The target is a DNA-binding helix-turn-helix protein from Leptospira, or possibly one domain of it. The binding site is mostly helical, with hydrophobic side chains bordered by charged and polar ones.

Target sequence: MKTQTPGQRIKFIRTEGLGRKLNQEEFATSIFLSQSQLSKLENDETEVSEQTAFVIEVVHGYKMDWVLKGKGSKHPLKEEIKEDLVNKFEALDRLFRKMEYYPKSKKSFDSYFKLSDKKREAVDLIIHCLLGE

The starting design is a 69-residue minibinder with two helices: GLTPEEAAREFLRIFAEARAAYREWRRKEREARRRGDPEGADEAFDRFVATLLRLLGLVIEVERQRREQ

Predicted structure:
Amino acid sequence: MKTQTPGQRIKFIRTEGLGRKLNQEEFATSIFLSQSQLSKLENDETEVSEQTAFVIEVVHGYKMDWVLKGKGSKHPLKEEIKEDLVNKFEALDRLFRKMEYYPKSKKSFDSYFKLSDKKREAVDLIIHCLLGE
Amino acid sequence: GLTPEEAAREFLRIFAEARAAYREWRRKEREARRRGDPEGADEAFDRFVATLLRLLGLVIEVERQRREQ
Repeated sequence: MKTQTPGQRIKFIRTEGLGRKLNQEEFATSIFLSQSQLSKLENDETEVSEQTAFVIEVVHGYKMDWVLKGKGSKHPLKEEIKEDLVNKFEALDRLFRKMEYYPKSKKSFDSYFKLSDKKREAVDLIIHCLLGE
Repeated sequence: GLTPEEAAREFLRIFAEARAAYREWRRKEREARRRGDPEGADEAFDRFVATLLRLLGLVIEVERQRREQ
């Protein structure tokens, strides 16, 4: 199977990479997507987010940079996954401690989910930089 | 789907659970080291991972809603 695009790599994982073939509904459920959303990703009709790629890494053990970019090892060592997950949580926890200490910052986060799409994109970029790269 | 306000509240609620699970995992890990029990914190770590997956699932849903708007 060709794996030159992110969608092809996701389809490879679902059909060949887990020791058995999963249907789209099974696989989509495991990574918090609908079957329709997964179908679009596999056909390269929509872009794979970093959040989705990281969920695939945690749940299925395929490196997110390999899923997104085709770079590096397909499989991290189990300890690498654990360390990466802990590091991301600790970075998130440090962010939230700062927000709790500076109430104006917490108010900005509380309003994140009320923003229009364009304003959410700007806040999303900040959160994205702090949580993962 | 969730309103933005509901999503923010749910995120903070789950994050509080993640903090609690993280502290419990670290406590169990220290105990396991003292007893020479290399697997003694595995269940607590799995519970911690479960809370993080719930956070990621919520972020994915919020991002999906953003793309549709």

All structures and outcomes here come from computation, and none has been measured in an experiment. Mutations are always in the binder, and each round is compared with the running best, initially the starting design.

Binder G57, in the second helix, only grazes target F32. What is the predicted net effect of G57→A on binding?

There is essentially none, and the mutation is not kept. The new methyl group rests on target F32, but other contacts come and go, leaving no clear advantage.

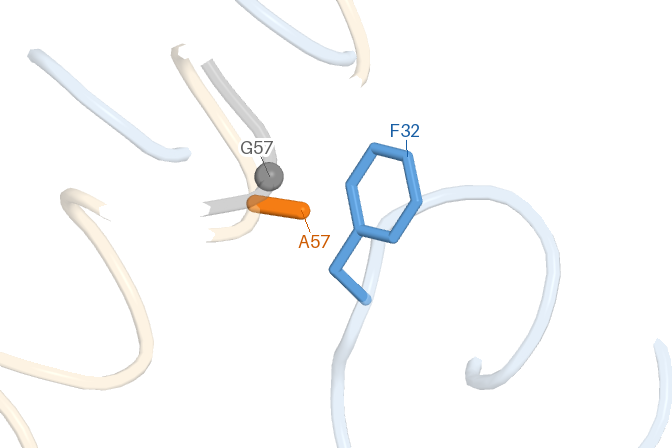
G57→A beside target F32, with the old side chain gray, the new one orange and target residues blue. Here and below, any dashes link polar atoms that lie close in one sampled model; the text follows the consensus of the predictions, so the two can differ.

Binder E5 has no steady contact, while R66 lies against target R120 and forms a salt bridge with target D124. Is the E5→Q + R66→M variant expected to bind more strongly?

No, it comes out equivalent and is set aside. Q5 brushes target F113 and K114, and M66 stays against target R120. The lost salt bridge appears to matter little.

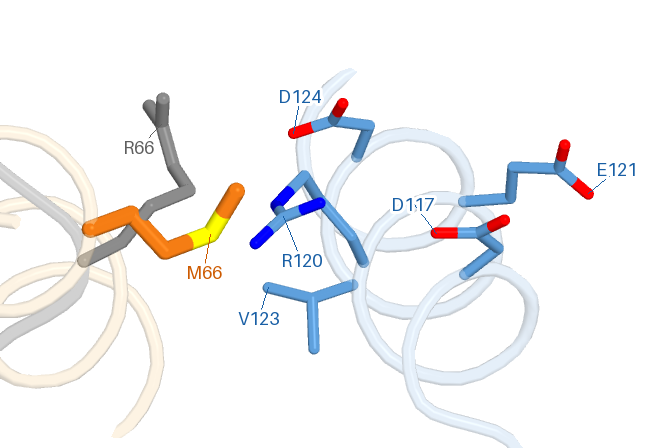
R66→M near target R120, E121 and D124.

Binder E63 sits near the like charge of target D124, and R67 just reaches target E47. Is E63→L + R67→E likely to improve, impair or maintain binding?

It likely impairs binding severely, and no reliable pose emerges. Placing a negative charge near target E47 may cause repulsion, although the two mutations cannot be separated here.

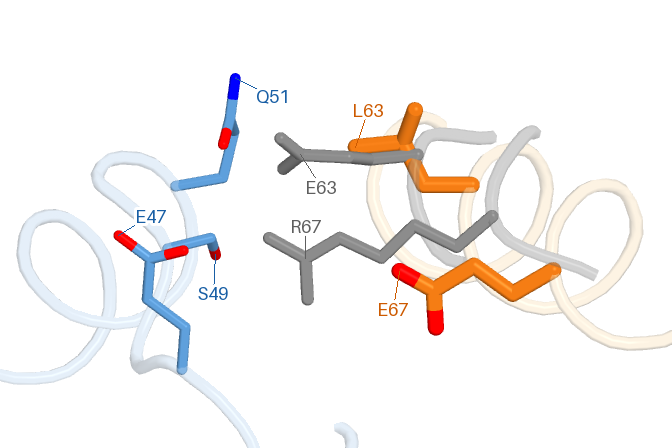
E63→L + R67→E with target E47, S49 and Q51.

In the first helix, binder A7 rests on target F113 and A18 lightly touches target F89. Does A7→S + A18→I make the modelled association less stable?

Yes, it does, and the binder's placement becomes uncertain. Serine brings polarity to a nonpolar contact and isoleucine may crowd target F89. Both also favor helices less than alanine does, so either could be responsible.

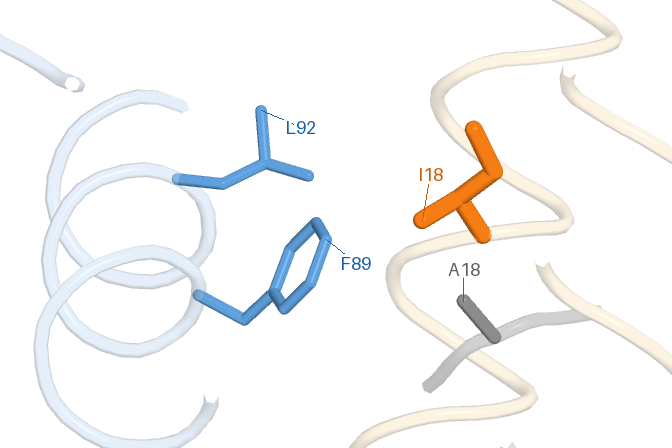
A18→I near target F89 and L92.

Binder F48 packs against target F89, and V49 against target L85. What net effect is computed for F48→Y + V49→I?

The result is a large loss, with no dependable pose. Both mutations add bulk in the hydrophobic middle of the interface, and the tyrosine hydroxyl may be buried without a partner.

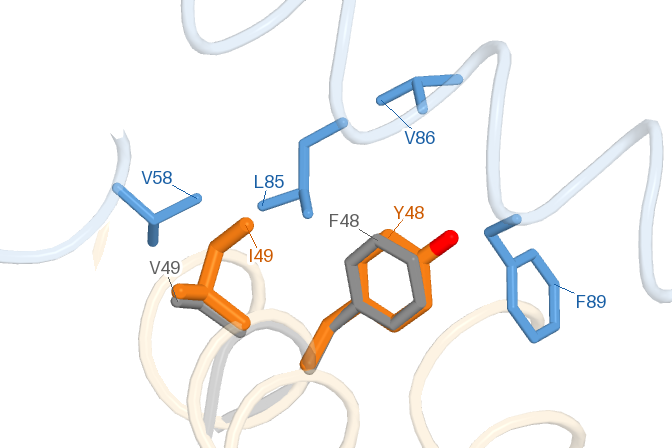
F48→Y + V49→I with target V58, L85, V86 and F89.

Binder R64, late in the second helix, leans on target Q37. Is the R64→N variant a stronger binder in the model?

Yes, it is predicted to be stronger and becomes the running best. N64 keeps the contact and hydrogen-bonds to target Q37, as binder E68 now does too. A short amide probably suits this glutamine better than a long, flexible arginine.

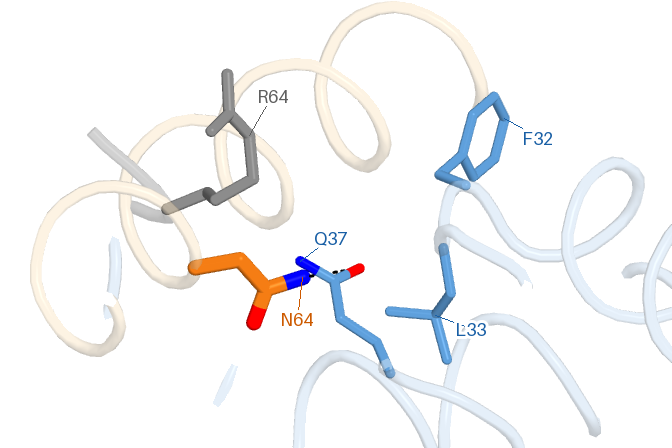
R64→N with target F32, L33 and Q37.

Binder R19 forms salt bridges with target D93 and E100, despite the nearby target R97, and F45 lies along target K82. Should R19→Y + F45→D improve, impair or maintain binding?

It likely impairs binding greatly, leaving no trustworthy pose. Tyrosine cannot replace the salt bridges, and aspartate offers little surface for the hydrocarbon part of the lysine. Either change could be costly.

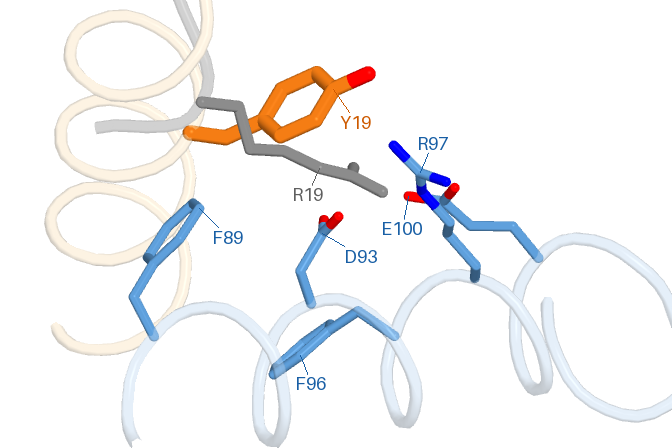
R19→Y with target D93, R97 and E100.

With binder R19 paired to target D93 and E100, and V49 against target L85, does R19→H + V49→I destabilize the predicted complex?

Yes, sharply, and the binder finds no settled position. Histidine is shorter than arginine and mostly uncharged, so it probably cannot hold those acidic partners, though I49 may contribute.

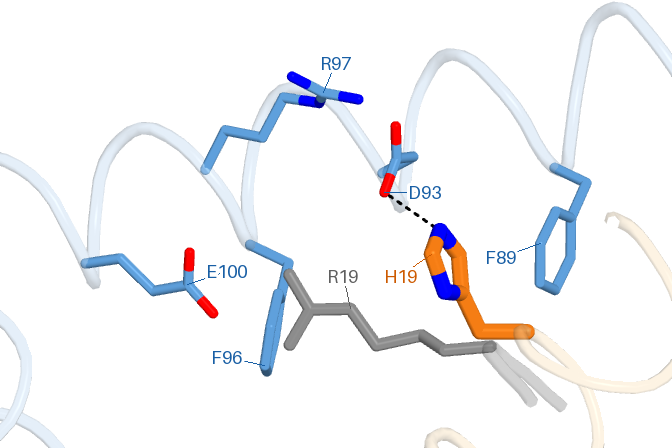
R19→H with target D93, R97 and E100.

Binder D42, in the second helix, makes no lasting contact with the target. What does D42→E do to computed binding overall?

It has no net effect and is not adopted. E42 also stays clear of the target, so the extra length seems to have nothing to reach.

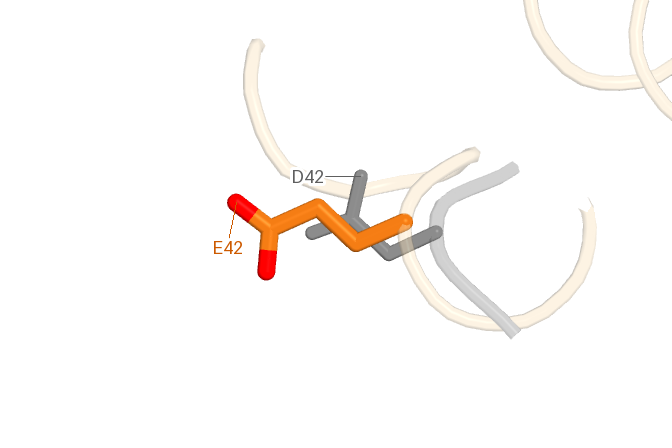
D42→E, with no target residue close enough to be drawn.

The ring of binder F45 rests on target K82. Is the F45→H variant predicted to be a stronger binder?

No, it is much weaker, with no convincing pose. This single mutation shows how sensitive the position is. Together with the aspartate variant, it suggests that a large nonpolar ring is needed and a polar ring will not do.

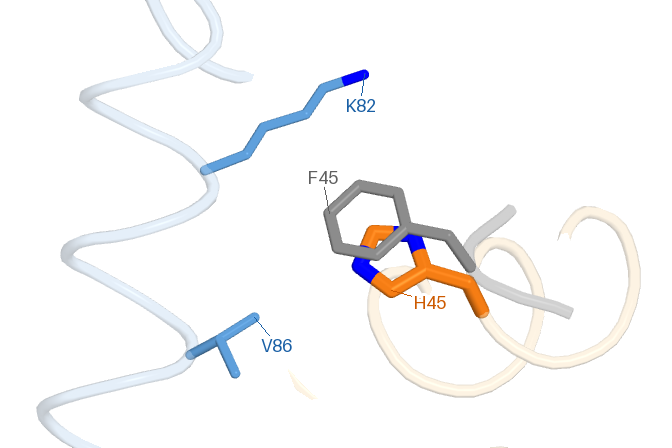
F45→H near target K82 and V86.

In the running best, binder R66 no longer has a steady target contact. Would R66→A be expected to improve, impair or maintain binding?

It likely maintains binding, and R66 stays. A66 has no partner either, while binder R67 gains a hydrogen bond to the backbone of target E47. As with methionine earlier, the arginine looks dispensable.

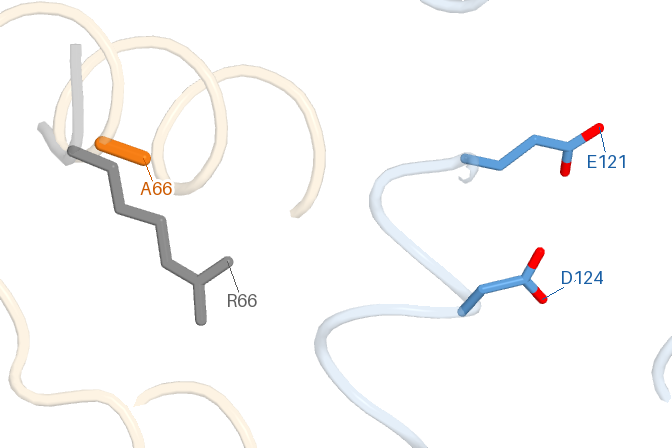
R66→A near target E121 and D124.

Binder L52 packs against target L85 and F89, and G57 skims target F32. Does L52→F + G57→A make the computed association less stable?

No, it becomes more stable, and both mutations enter the running best. F52 keeps leucine's partners and also reaches target K88, while A57 settles on target F32. Since G57→A alone made no difference in the starting design, the larger ring probably supplies the gain, though the two may cooperate.

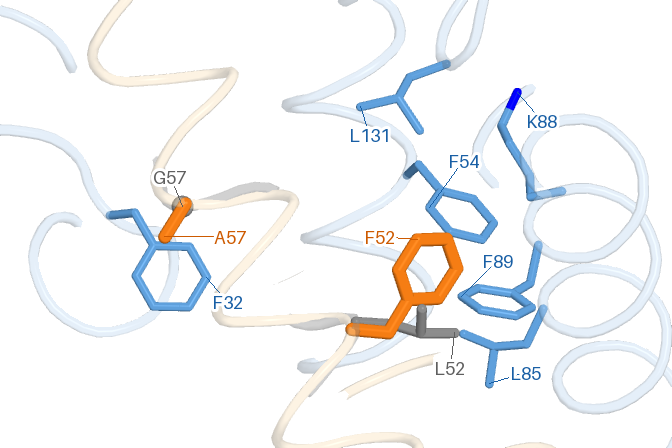
L52→F + G57→A with target F32, L85, K88 and F89.

Binder R9 has no steady partner, and V59 contacts target Q51 and I127. What net change in binding is predicted for R9→K + V59→Q?

There is none to speak of, so neither is retained. K9 remains free and Q59 only brushes target Q51, suggesting that the valine's packing is not essential.

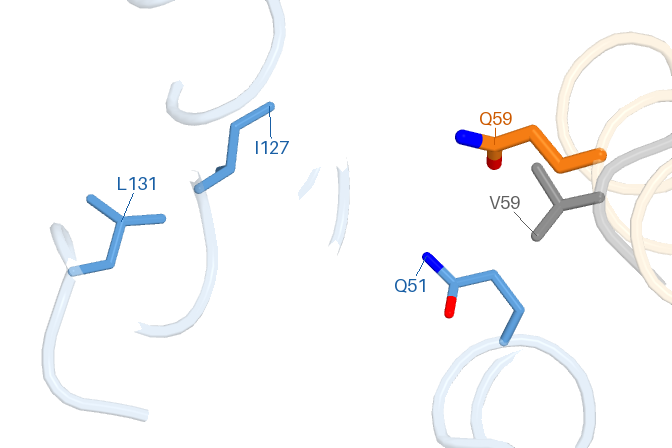
V59→Q with target Q51, I127 and L131.

Binder F52 lies among target L85, K88 and F89, with A57 on target F32. Does the model make F52→R + A57→V a stronger binder?

No, it is far weaker and cannot be placed reliably. Arginine would put a positive charge in a hydrophobic patch beside target K88, and branched valine may also crowd target F32.

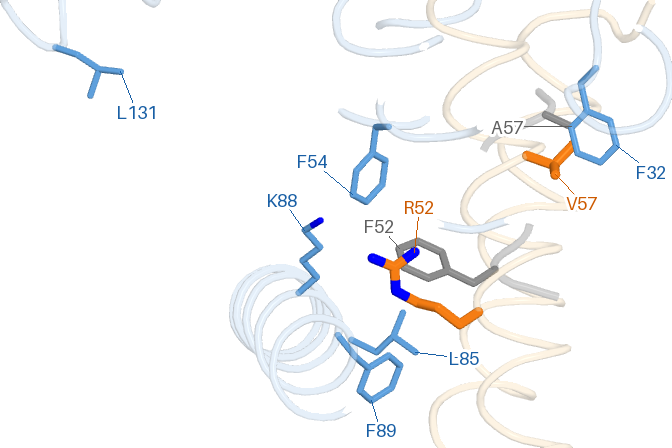
F52→R + A57→V with target F32, L85, K88 and F89.

Binder R19 touches target F89 as well as pairing with target D93 and E100, and L53 nestles against target F32, V58 and V59. Is R19→K + L53→Y likely to improve, impair or maintain binding?

It likely impairs binding badly, and the pose is unresolved. Tyrosine may be too large and polar for the leucine's niche. Lysine keeps the charge but may not span both acids, so the cause remains open.

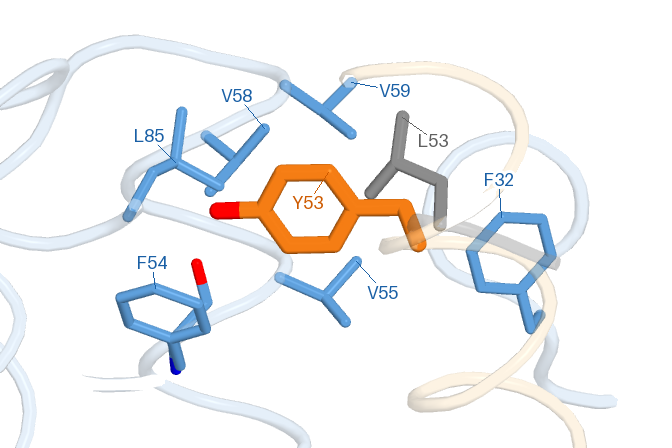
L53→Y with target F32, V58 and V59.

Binder L12 packs against target F96 and F109, while V49 now only grazes target V58 and L85. Does L12→P + V49→I make the predicted association less stable?

Yes, it is less stable, and the pose shifts. P12 retains only a faint contact with target F96, whereas I49 packs against target V58 and L85. Proline is the likelier cause, since it disrupts helices and offers less hydrophobic surface.

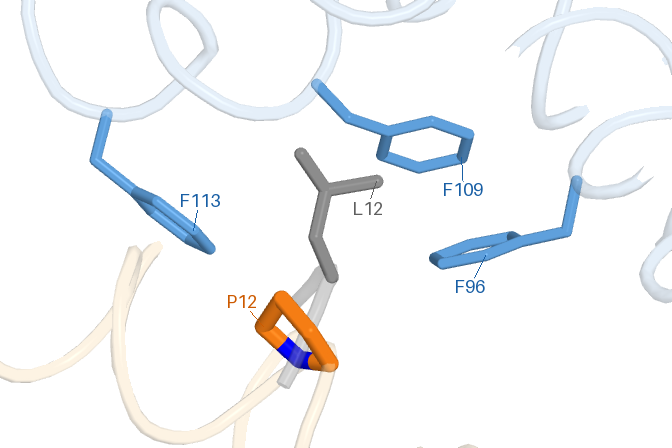
L12→P with target F96, F109 and F113.

Binder G1, at the chain's tip, has no steady contact, and W25 in the first helix rests on target K82 and V86. What is the computed net effect of G1→N + W25→Y?

Predicted binding gains, and this variant becomes the running best. N1 has no steady contact either, and Y25 keeps target K82 but loses V86. The contacts do not explain the gain, and neither mutation is tested alone.

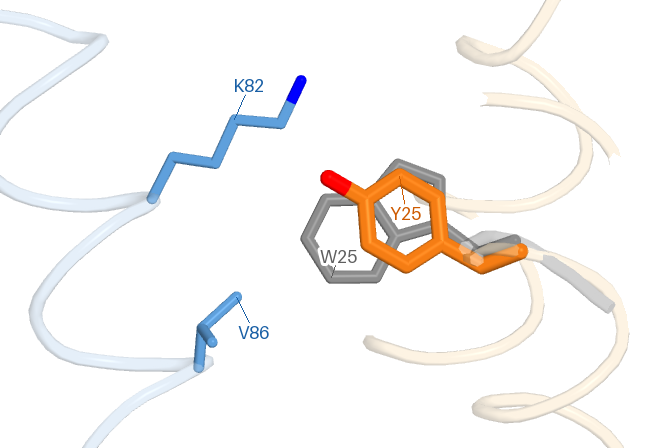
W25→Y near target K82 and V86.

Binder F48 sits against target F89, and A57 against target F32. Is the F48→L + A57→L variant expected to bind more strongly?

No, it is much weaker, without a credible pose. Leucine at 48 gives up contact between aromatic rings, while at 57 it may be too bulky, as valine may have been.

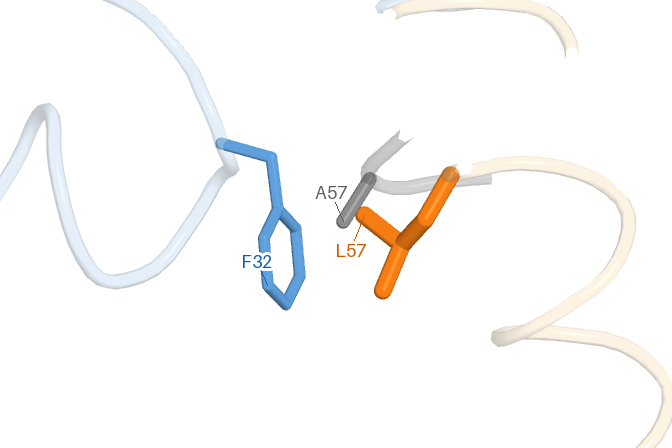
A57→L beside target F32.

Binder E63 now hydrogen-bonds to target S49. Should E63→I improve, impair or maintain binding in the model?

It likely maintains binding and is not kept. I63 trades the hydrogen bond for packing on target L131. This tolerance of a hydrophobic residue hints that R67→E drove the earlier loss with E63→L, though the side chain and background differ.

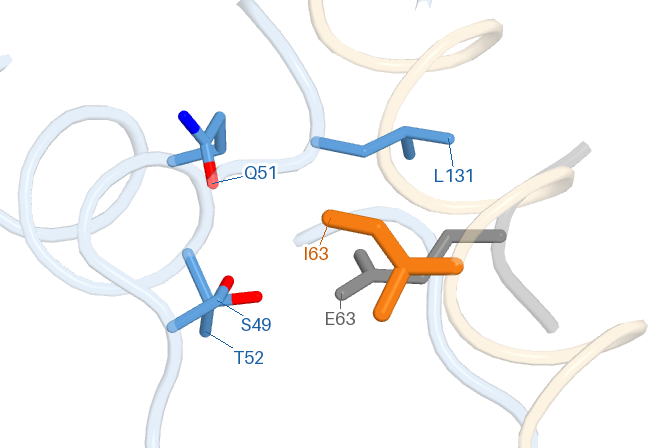
E63→I with target S49, Q51 and L131.

The best design overall carries G1→N + W25→Y + L52→F + G57→A + R64→N. It has a confidently modelled interface and is predicted to bind far better than the starting design.

Final sequence: NLTPEEAAREFLRIFAEARAAYREYRRKEREARRRGDPEGADEAFDRFVATFLRLLALVIEVENQRREQ

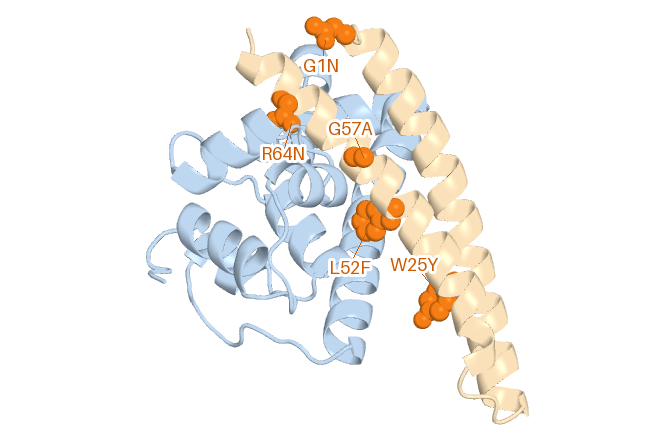
The final complex, with the target pale blue, the binder pale orange and side chains that differ from the start as orange spheres.

What does this target want from a binder? The predictions favor a hydrophobic, largely aromatic center. Binder F15, Y22, F48 and F52 gather around target F89, F11 and L12 cover target F96, and F45 lies on target K82 and L85, with Y25 also on K82. Binder L53, L56 and I60 cover the stretch from target Q51 to V59, and a small alanine at 57 fits against target F32.

Around that center, the predictions favor arginine at binder position 19 for target D93 and E100, and asparagine at 64 for target Q37. Binder positions 9, 42, 59, 63 and 66 tolerate some change. The models argue most clearly against a polar residue at 45. With less certainty, because the mutations came in pairs, they also argue against replacing R19 or F48, charge at 52, extra bulk at 53 or 57, an acid at 67 and proline in the first helix.